The target is a Barstar (barnase inhibitor) domain-containing protein from Actinomycetes, and the binder is a nanobody. Residues are numbered sequentially along each chain.

Target sequence: MIADLPEGESVAATTDRLRRDGRAVDLVPEAADKGELLDAFARALSLPAYFGHNLDALNDSLGDLHPGEPTTVVWLAGRIERDDPKLYGTVRQILEQSLPNDVDVLICHR

Starting nanobody: QVQLVETGGGLVQPGGSLKLSCAASGSISSFIVMGWYRQAPGKQRELVATMYSNGSTYSEDSVKGRFTISRDNAKNTVYLQMNSLKPEDTAVYYCNALELGRYDEDYWGQGTQVTVSS

Every structure and every effect described here was computed from models and their interface scores; none was measured in an experiment.

## Variant 1: Tyr58Val and Leu98Tyr

We begin with two swaps. Tyr58, in CDR2, rests against the target's Pro85 and becomes valine. Leu98, in CDR3, covers the target's Lys86 and Thr90 and becomes tyrosine.

With Tyr58Val and Leu98Tyr, the predicted affinity of the binder for the target falls sharply. The model no longer places the pair with confidence, so there are no new contacts to read. A likely reason is size: valine offers less surface to Pro85, while tyrosine is bulkier than the leucine it replaces. The two swaps come together, so we can't say which one does the damage. The template stays as it is.

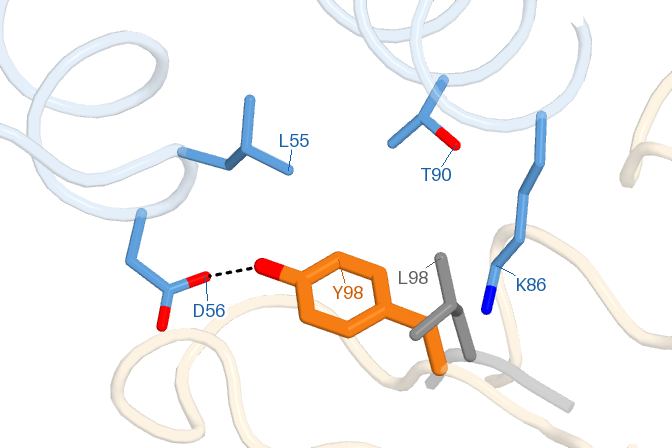
Close-up of Leu98Tyr, with the old side chain in gray, the new one in orange and the target's Leu55, Asp56, Lys86 and Thr90 in blue. These views use one predicted model apiece and draw its polar contacts as dashes; a bond that most other predictions lack is treated as absent in the text.

## Variant 2: Tyr52Trp and Ser53Glu

Now two neighbors in CDR2. Tyr52 hydrogen-bonds to the backbone of the target's Pro85 and lies against Gly89 and Gln93. Ser53 hydrogen-bonds to Gln93. They become tryptophan and glutamate.

In the Tyr52Trp and Ser53Glu variant, predicted recognition of the target is much better. Trp52 now spreads over the target's Lys86, Gly89 and Thr90, while Glu53 only grazes Gln93 and Gln97. Two hydrogen bonds are gone, so the likelier source of the gain is the broad aromatic surface of tryptophan, though the pair is never split. Both swaps enter the template.

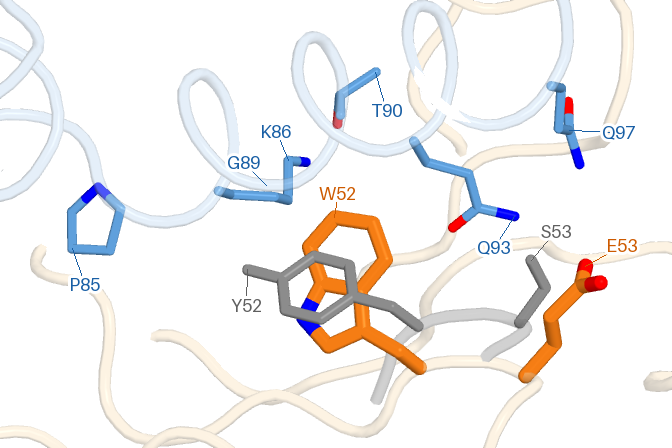
Close-up of Tyr52Trp and Ser53Glu, with the target's Pro85, Lys86, Gly89, Thr90, Gln93 and Gln97.

## Variant 3: Arg102Asn and Asp104Tyr

We move to CDR3. Arg102 sits at the edge of the target's Asp56 and becomes asparagine. Asp104 does far more: it forms a salt bridge with the target's Lys34, rests against Asn54 and Leu55, and hydrogen-bonds to the backbone of Leu55 and Asp56, despite the like charge of Asp56 nearby. It becomes tyrosine.

If I had to sum up Arg102Asn with Asp104Tyr in a word, it'd be worse, and by a wide margin in the prediction. The modelled complex loses its confident placement. Tyrosine carries no negative charge to pair with Lys34, which probably matters, though Arg102Asn may contribute. The template is unchanged.

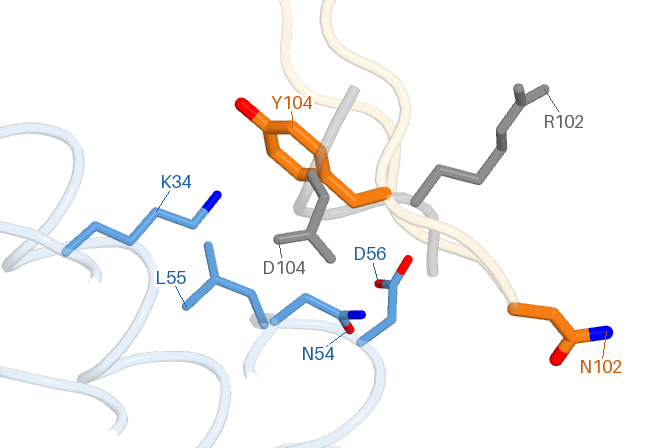
Close-up of Arg102Asn and Asp104Tyr, laid onto the earlier design's pose, with the target's Lys34, Asn54, Leu55 and Asp56.

## Variant 4: Arg102Glu

Here Arg102 changes alone, to glutamate. It reverses the charge of a side chain that only skirts the target's Asp56.

With Arg102Glu, the predicted affinity of the binder for the target stays about where it was. Glu102 still sits at the margin, near the target's Asn54 and Asp56. Around it, Ile32 gains contact with Thr90 and Ile94, and Leu100 with Leu55, while Tyr103 gives up Leu55 and Asp56, including a backbone hydrogen bond to Asp56. Putting a negative charge near Asp56 sounds risky, but so marginal a contact may count for little. The template keeps Arg102.

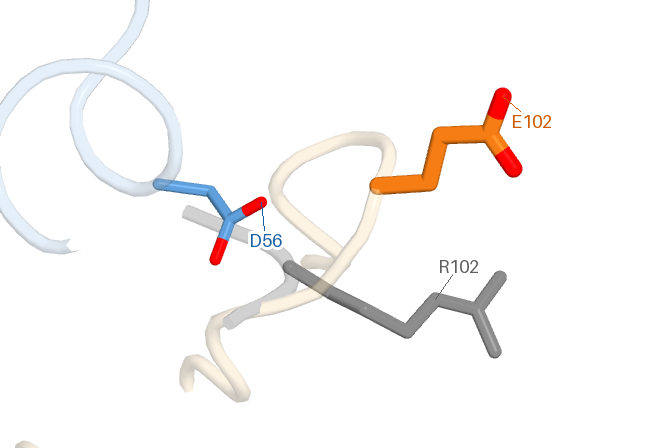
Close-up of Arg102Glu, with the old binder laid onto the new pose, and the target's Asp56.

## Variant 5: Tyr58Thr and Arg102His

Tyr58, against the target's Pro85, becomes threonine. Arg102, at the edge of Asp56, becomes histidine.

In the Tyr58Thr and Arg102His variant, predicted recognition of the target is poorer. Thr58 holds no steady contact with the target, His102 stays at the fringe of Asp56, and Tyr103 no longer rests against Asp56. Threonine is small and has no ring to cover Pro85, a plausible cause, but the swaps aren't separated. Neither is kept.

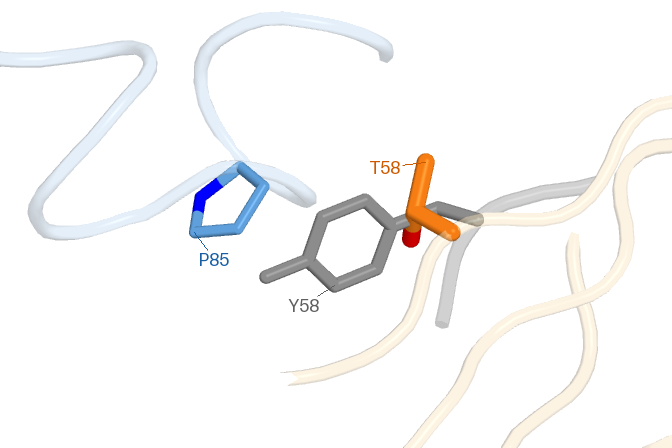
Close-up of Tyr58Thr, with the target's Pro85.

## Variant 6: Asp104Trp

Back to Asp104, this time alone. It still has its salt bridge to the target's Lys34 and its hydrogen bonds to the backbone of Leu55 and Asp56. The replacement is tryptophan.

If I had to sum up Asp104Trp in a word, it'd be worse, again by a large predicted margin. No trustworthy placement of the complex survives. Tryptophan is large and uncharged, so it probably can't stand in for a compact acid facing a lysine. Asp104 stays in the template.

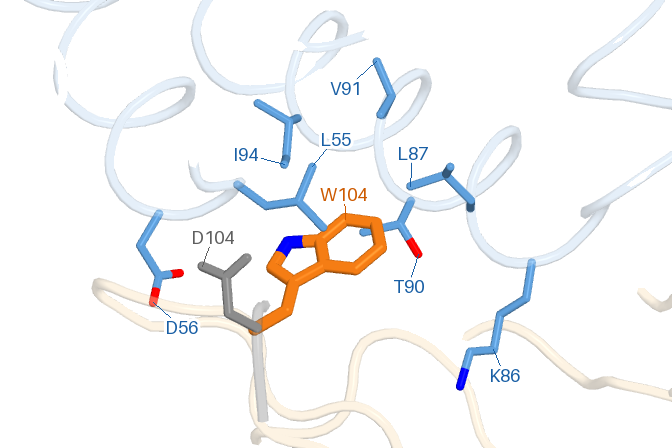
Close-up of Asp104Trp, laid onto the earlier design's pose, with the target's Leu55, Asp56, Lys86, Leu87, Thr90, Val91 and Ile94.

## Variant 7: Asp104Thr

Is bulk the whole problem? The same aspartate, with the same contacts to the target's Lys34, Asn54, Leu55 and Asp56, now becomes threonine, which is small and polar.

With Asp104Thr, the predicted affinity of the binder for the target falls steeply. The pose is uncertain once more. Since a small polar residue fares as badly as large aromatic ones, the missing negative charge is the simplest shared explanation. The template holds.

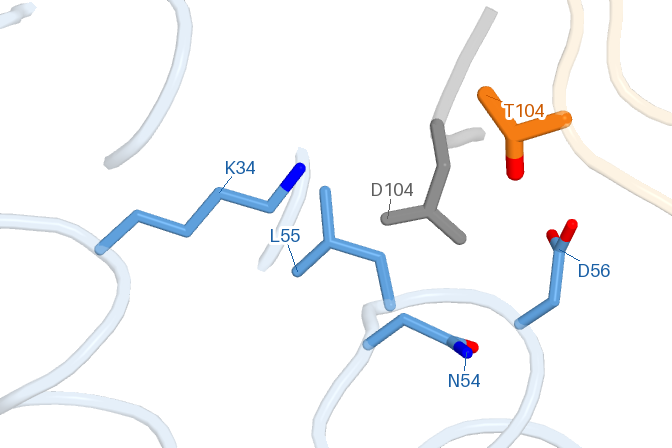
Close-up of Asp104Thr, laid onto the earlier design's pose, with the target's Lys34, Asn54, Leu55 and Asp56.

## Variant 8: Arg102Val and Asp106Asn

Arg102, near the target's Asp56, becomes valine. Asp106, also in CDR3, makes a salt bridge with the target's Lys86 and becomes asparagine.

In the Arg102Val and Asp106Asn variant, predicted recognition of the target is much poorer, with no reliable placement. Asparagine is close to aspartate in size but has no charge, so losing the attraction to Lys86 is the natural suspect. Arg102Val can't be cleared, because it comes along. Both swaps are dropped.

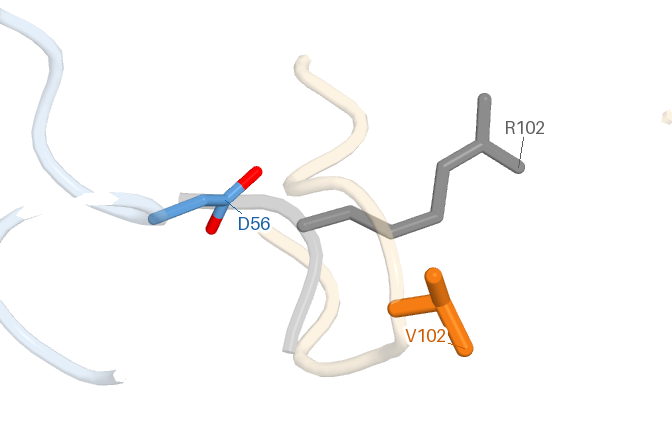
Close-up of Arg102Val, laid onto the earlier design's pose, with the target's Asp56.

## Variant 9: Tyr58Gly and Arg102Tyr

Tyr58, on the target's Pro85, becomes glycine, and Arg102, beside Asp56, becomes tyrosine.

If I had to sum up Tyr58Gly with Arg102Tyr in a word, it'd be worse, and the predicted loss is large. Gly58 has no lasting contact, and Tyr102 only skims Asp56. Ile32 picks up Thr90, and Leu100 picks up Leu55 and Asp56, but Tyr103 loses its hold on those last two. Glycine has no side chain to cover Pro85, which likely hurts, though the pair leaves room for doubt. The template stands.

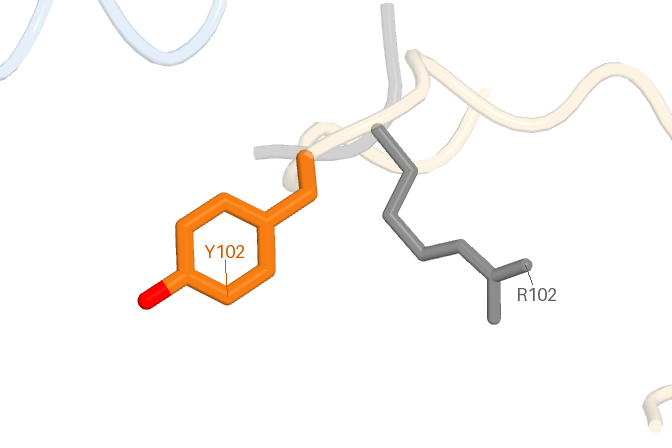
Close-up of Arg102Tyr, with the old binder laid onto the new pose; no target residue is close enough to be drawn.

## Variant 10: Tyr103Gly

Tyr103, in CDR3, looks like a pillar of the interface. It touches the target's Leu55, Asp56, Asn59, Thr90 and Ile94, hydrogen-bonds to Gln97, and makes a backbone hydrogen bond to Asp56. It becomes glycine.

With Tyr103Gly, the predicted affinity of the binder for the target rises. Gly103 itself only brushes the target's Asn54 and Asp56. Elsewhere, Ile32 reaches Thr90, Leu100 reaches Asn59, the binder's Asn54 hydrogen-bonds to Gln93, and Asp104 is no longer crowded by the like charge of Asp56. Perhaps removing a bulky side chain gives its neighbors room. Gly103 joins the template.

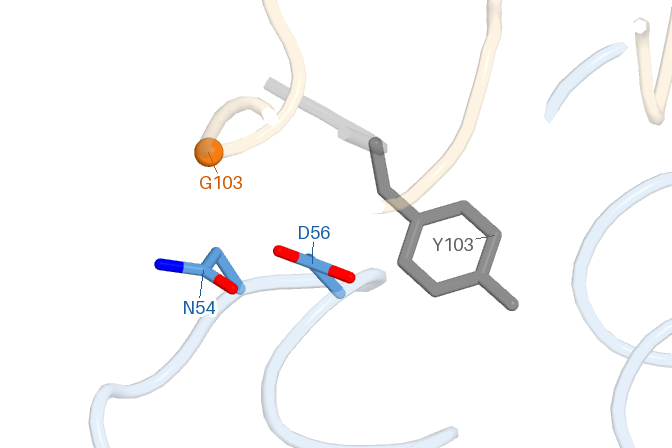
Close-up of Tyr103Gly, with the old binder laid onto the new pose, and the target's Asn54 and Asp56.

## Variant 11: Val33Phe and Gly103Tyr

Val33, in CDR1, rests against the target's Lys86 and becomes phenylalanine. Gly103, with its slight contacts, goes back to tyrosine.

In the Val33Phe and Gly103Tyr variant, predicted recognition of the target is poorer. Phe33 still covers Lys86, and Tyr103 recovers Leu55, Asn59, Thr90, Ile94 and the backbone hydrogen bond to Asp56. In exchange, Ile32 loses Thr90, Tyr37 its hydrogen bond to Lys86, and Trp52 its hydrogen bond to Thr90. This agrees with the idea that bulk at 103 costs its neighbors, but Val33Phe may share the blame. Val33 and Gly103 remain.

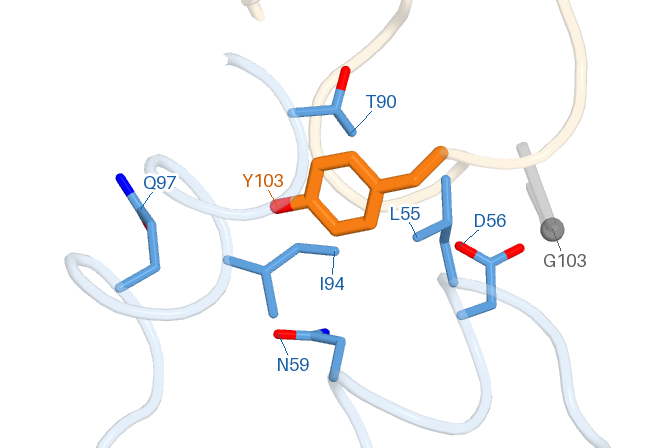
Close-up of Gly103Tyr, with the old binder laid onto the new pose, and the target's Leu55, Asp56, Asn59, Thr90, Ile94 and Gln97.

## Variant 12: Thr50Asp

Thr50, in CDR2, lies against the target's Lys86. It becomes aspartate, an acid beside a lysine.

If I had to sum up Thr50Asp in a word, it'd be worse, with a large predicted drop and no dependable pose. Opposite charges alone would suggest a gain, and the contacts don't explain the loss. Thr50 stays.

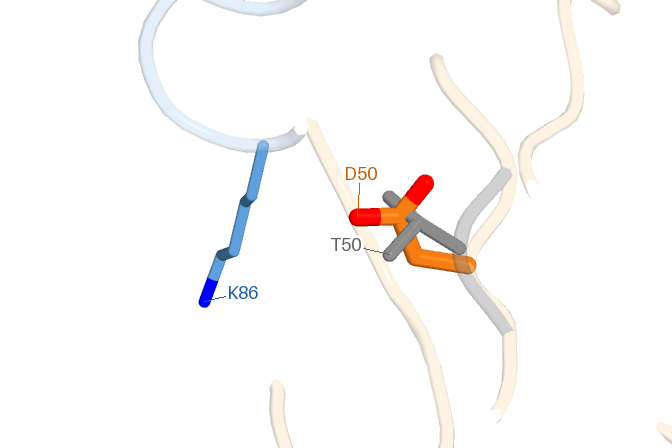
Close-up of Thr50Asp, laid onto the earlier design's pose, with the target's Lys86.

## Variant 13: Asn96Gly

Asn96, in CDR3, hydrogen-bonds to the target's Lys86. It becomes glycine.

With Asn96Gly, the predicted affinity of the binder for the target falls a long way, and the placement becomes unreliable. Glycine has no polar side chain to offer Lys86, and that is probably part of the cost. Asn96 stays.

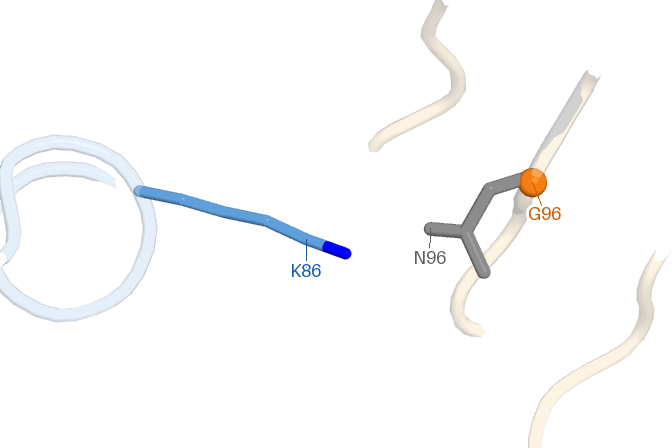
Close-up of Asn96Gly, laid onto the earlier design's pose, with the target's Lys86.

## Variant 14: Ile32Leu and Asn54Arg

Ile32, in CDR1, touches the target's Thr90, Gln93 and Ile94, and becomes leucine. The binder's Asn54, in CDR2, hydrogen-bonds to Gln93 and Glu96, also through its backbone to Gln93, and becomes arginine.

In the Ile32Leu and Asn54Arg variant, predicted recognition of the target is far poorer, with no confident arrangement. Arginine's charge might have suited Glu96, but it is much larger than asparagine and may not fit. Ile32Leu is the gentler change, yet the pair doesn't let us exclude it. The template is unchanged.

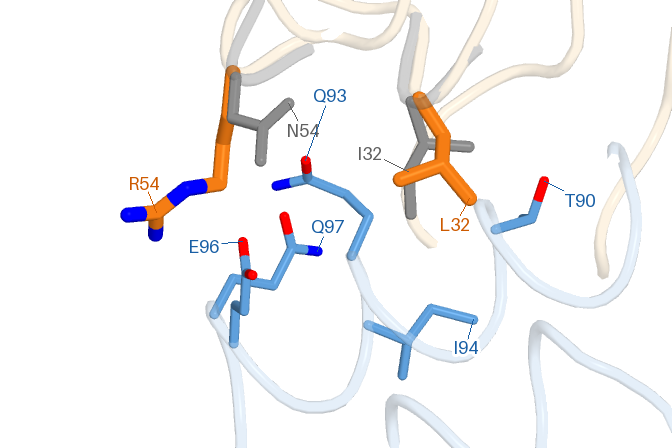
Close-up of Ile32Leu and Asn54Arg, laid onto the earlier design's pose, with the target's Thr90, Gln93, Ile94, Glu96 and Gln97.

## Variant 15: Leu98Ala and Leu100Ile

Two CDR3 leucines change. Leu98 now has only light contact with the target's Leu55 and Thr90, and becomes alanine. Leu100 covers Leu55, Asp56, Asn59 and Ile94, and becomes isoleucine.

If I had to sum up Leu98Ala with Leu100Ile in a word, it'd be worse, as a prediction. Ala98 has no steady contact, and Ile100 keeps only Asn59. Less greasy surface on the target is the likely cost, shared between the swaps in unknown measure. Both leucines stay.

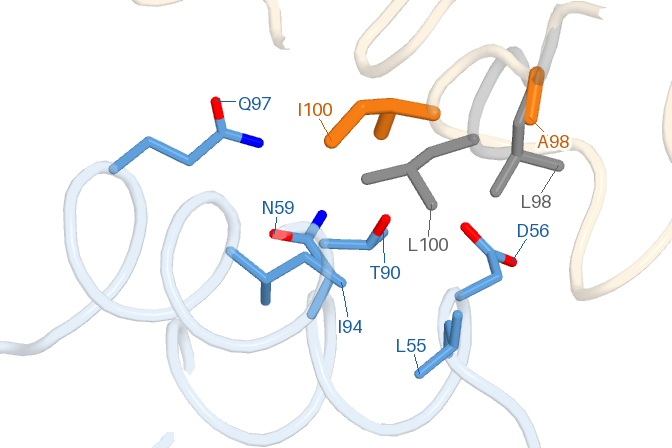
Close-up of Leu98Ala and Leu100Ile, with the target's Leu55, Asp56, Asn59, Thr90, Ile94 and Gln97.

## Variant 16: Tyr58Phe and Leu98Ala

Tyr58, on the target's Pro85, becomes phenylalanine, which keeps the ring and loses the hydroxyl. Leu98, with its light contacts, again becomes alanine.

With Tyr58Phe and Leu98Ala, the predicted affinity of the binder for the target falls heavily. Phe58 still covers Pro85, and Ala98 again has no steady contact. The lost contacts are too slight to account for so large a drop. The template holds.

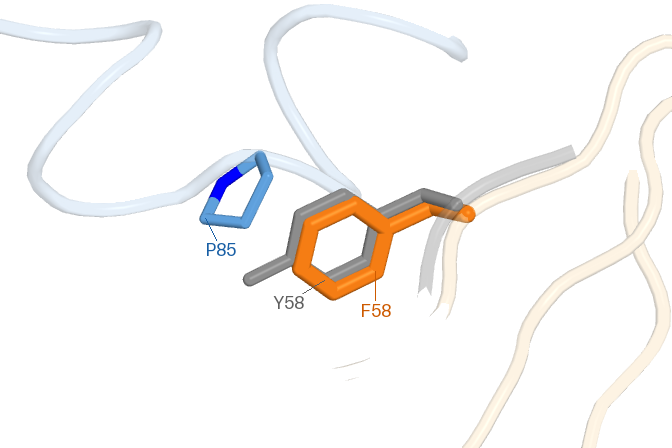
Close-up of Tyr58Phe, with the target's Pro85.

## Variant 17: Asn54Asp and Arg102Glu

The binder's Asn54, bonded to the target's Gln93 and Glu96, becomes aspartate. Arg102, still at the edge of Asp56, becomes glutamate.

In the Asn54Asp and Arg102Glu variant, predicted recognition of the target is better. Asp54 keeps its backbone hydrogen bond to Gln93 but now sits near the like charge of Glu96. Glu102 remains marginal, and Trp52 gains contact with Gln93. The contacts don't explain the gain; the charges would suggest the reverse. Both swaps enter the template.

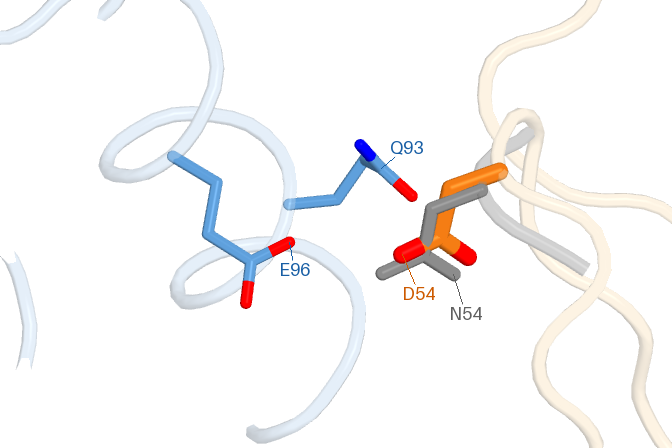
Close-up of Asn54Asp, with the target's Gln93 and Glu96.

## The design we end with

This last template is the overall best, predicted to be far better than the start. It carries Tyr52Trp, Ser53Glu, Asn54Asp, Arg102Glu and Tyr103Gly.

Final nanobody: QVQLVETGGGLVQPGGSLKLSCAASGSISSFIVMGWYRQAPGKQRELVATMWEDGSTYSEDSVKGRFTISRDNAKNTVYLQMNSLKPEDTAVYYCNALELGEGDEDYWGQGTQVTVSS

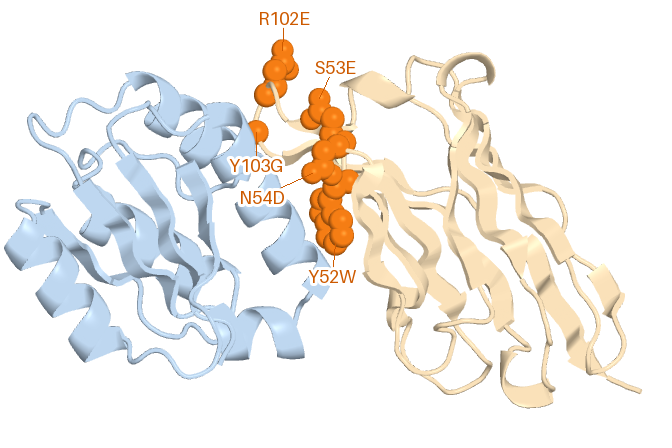
The whole final complex, with the target in pale blue, the binder in pale orange and the side chains that differ from the start as orange spheres.

## What this target wants from a binder

The predictions favor, above all, an acid at 104, facing the target's Lys34. Tyrosine, tryptophan and threonine all fail there, the last two on their own. Around Lys86, they favor keeping Asn96 and Thr50, each lost in a single swap, and probably the acid at 106, tested only in company.

They favor a broad aromatic at 52, over Lys86, Gly89 and Thr90, although Trp52 arrived with Glu53. At 58, keep tyrosine on Pro85: valine, threonine, glycine and phenylalanine all sit in losing pairs, so the case is consistent but never isolated. Greasy side chains at 32, 98 and 100 also look worth keeping, with the same caution.

At 103, small beats large: glycine helps alone, and the return of tyrosine, alongside Val33Phe, goes badly. A residue with many contacts isn't always one to protect. Position 102 is tolerant of glutamate, which is neutral alone. At 54, aspartate appears in a winning pair and arginine in a losing one, so avoid bulk there, but hold that lesson loosely.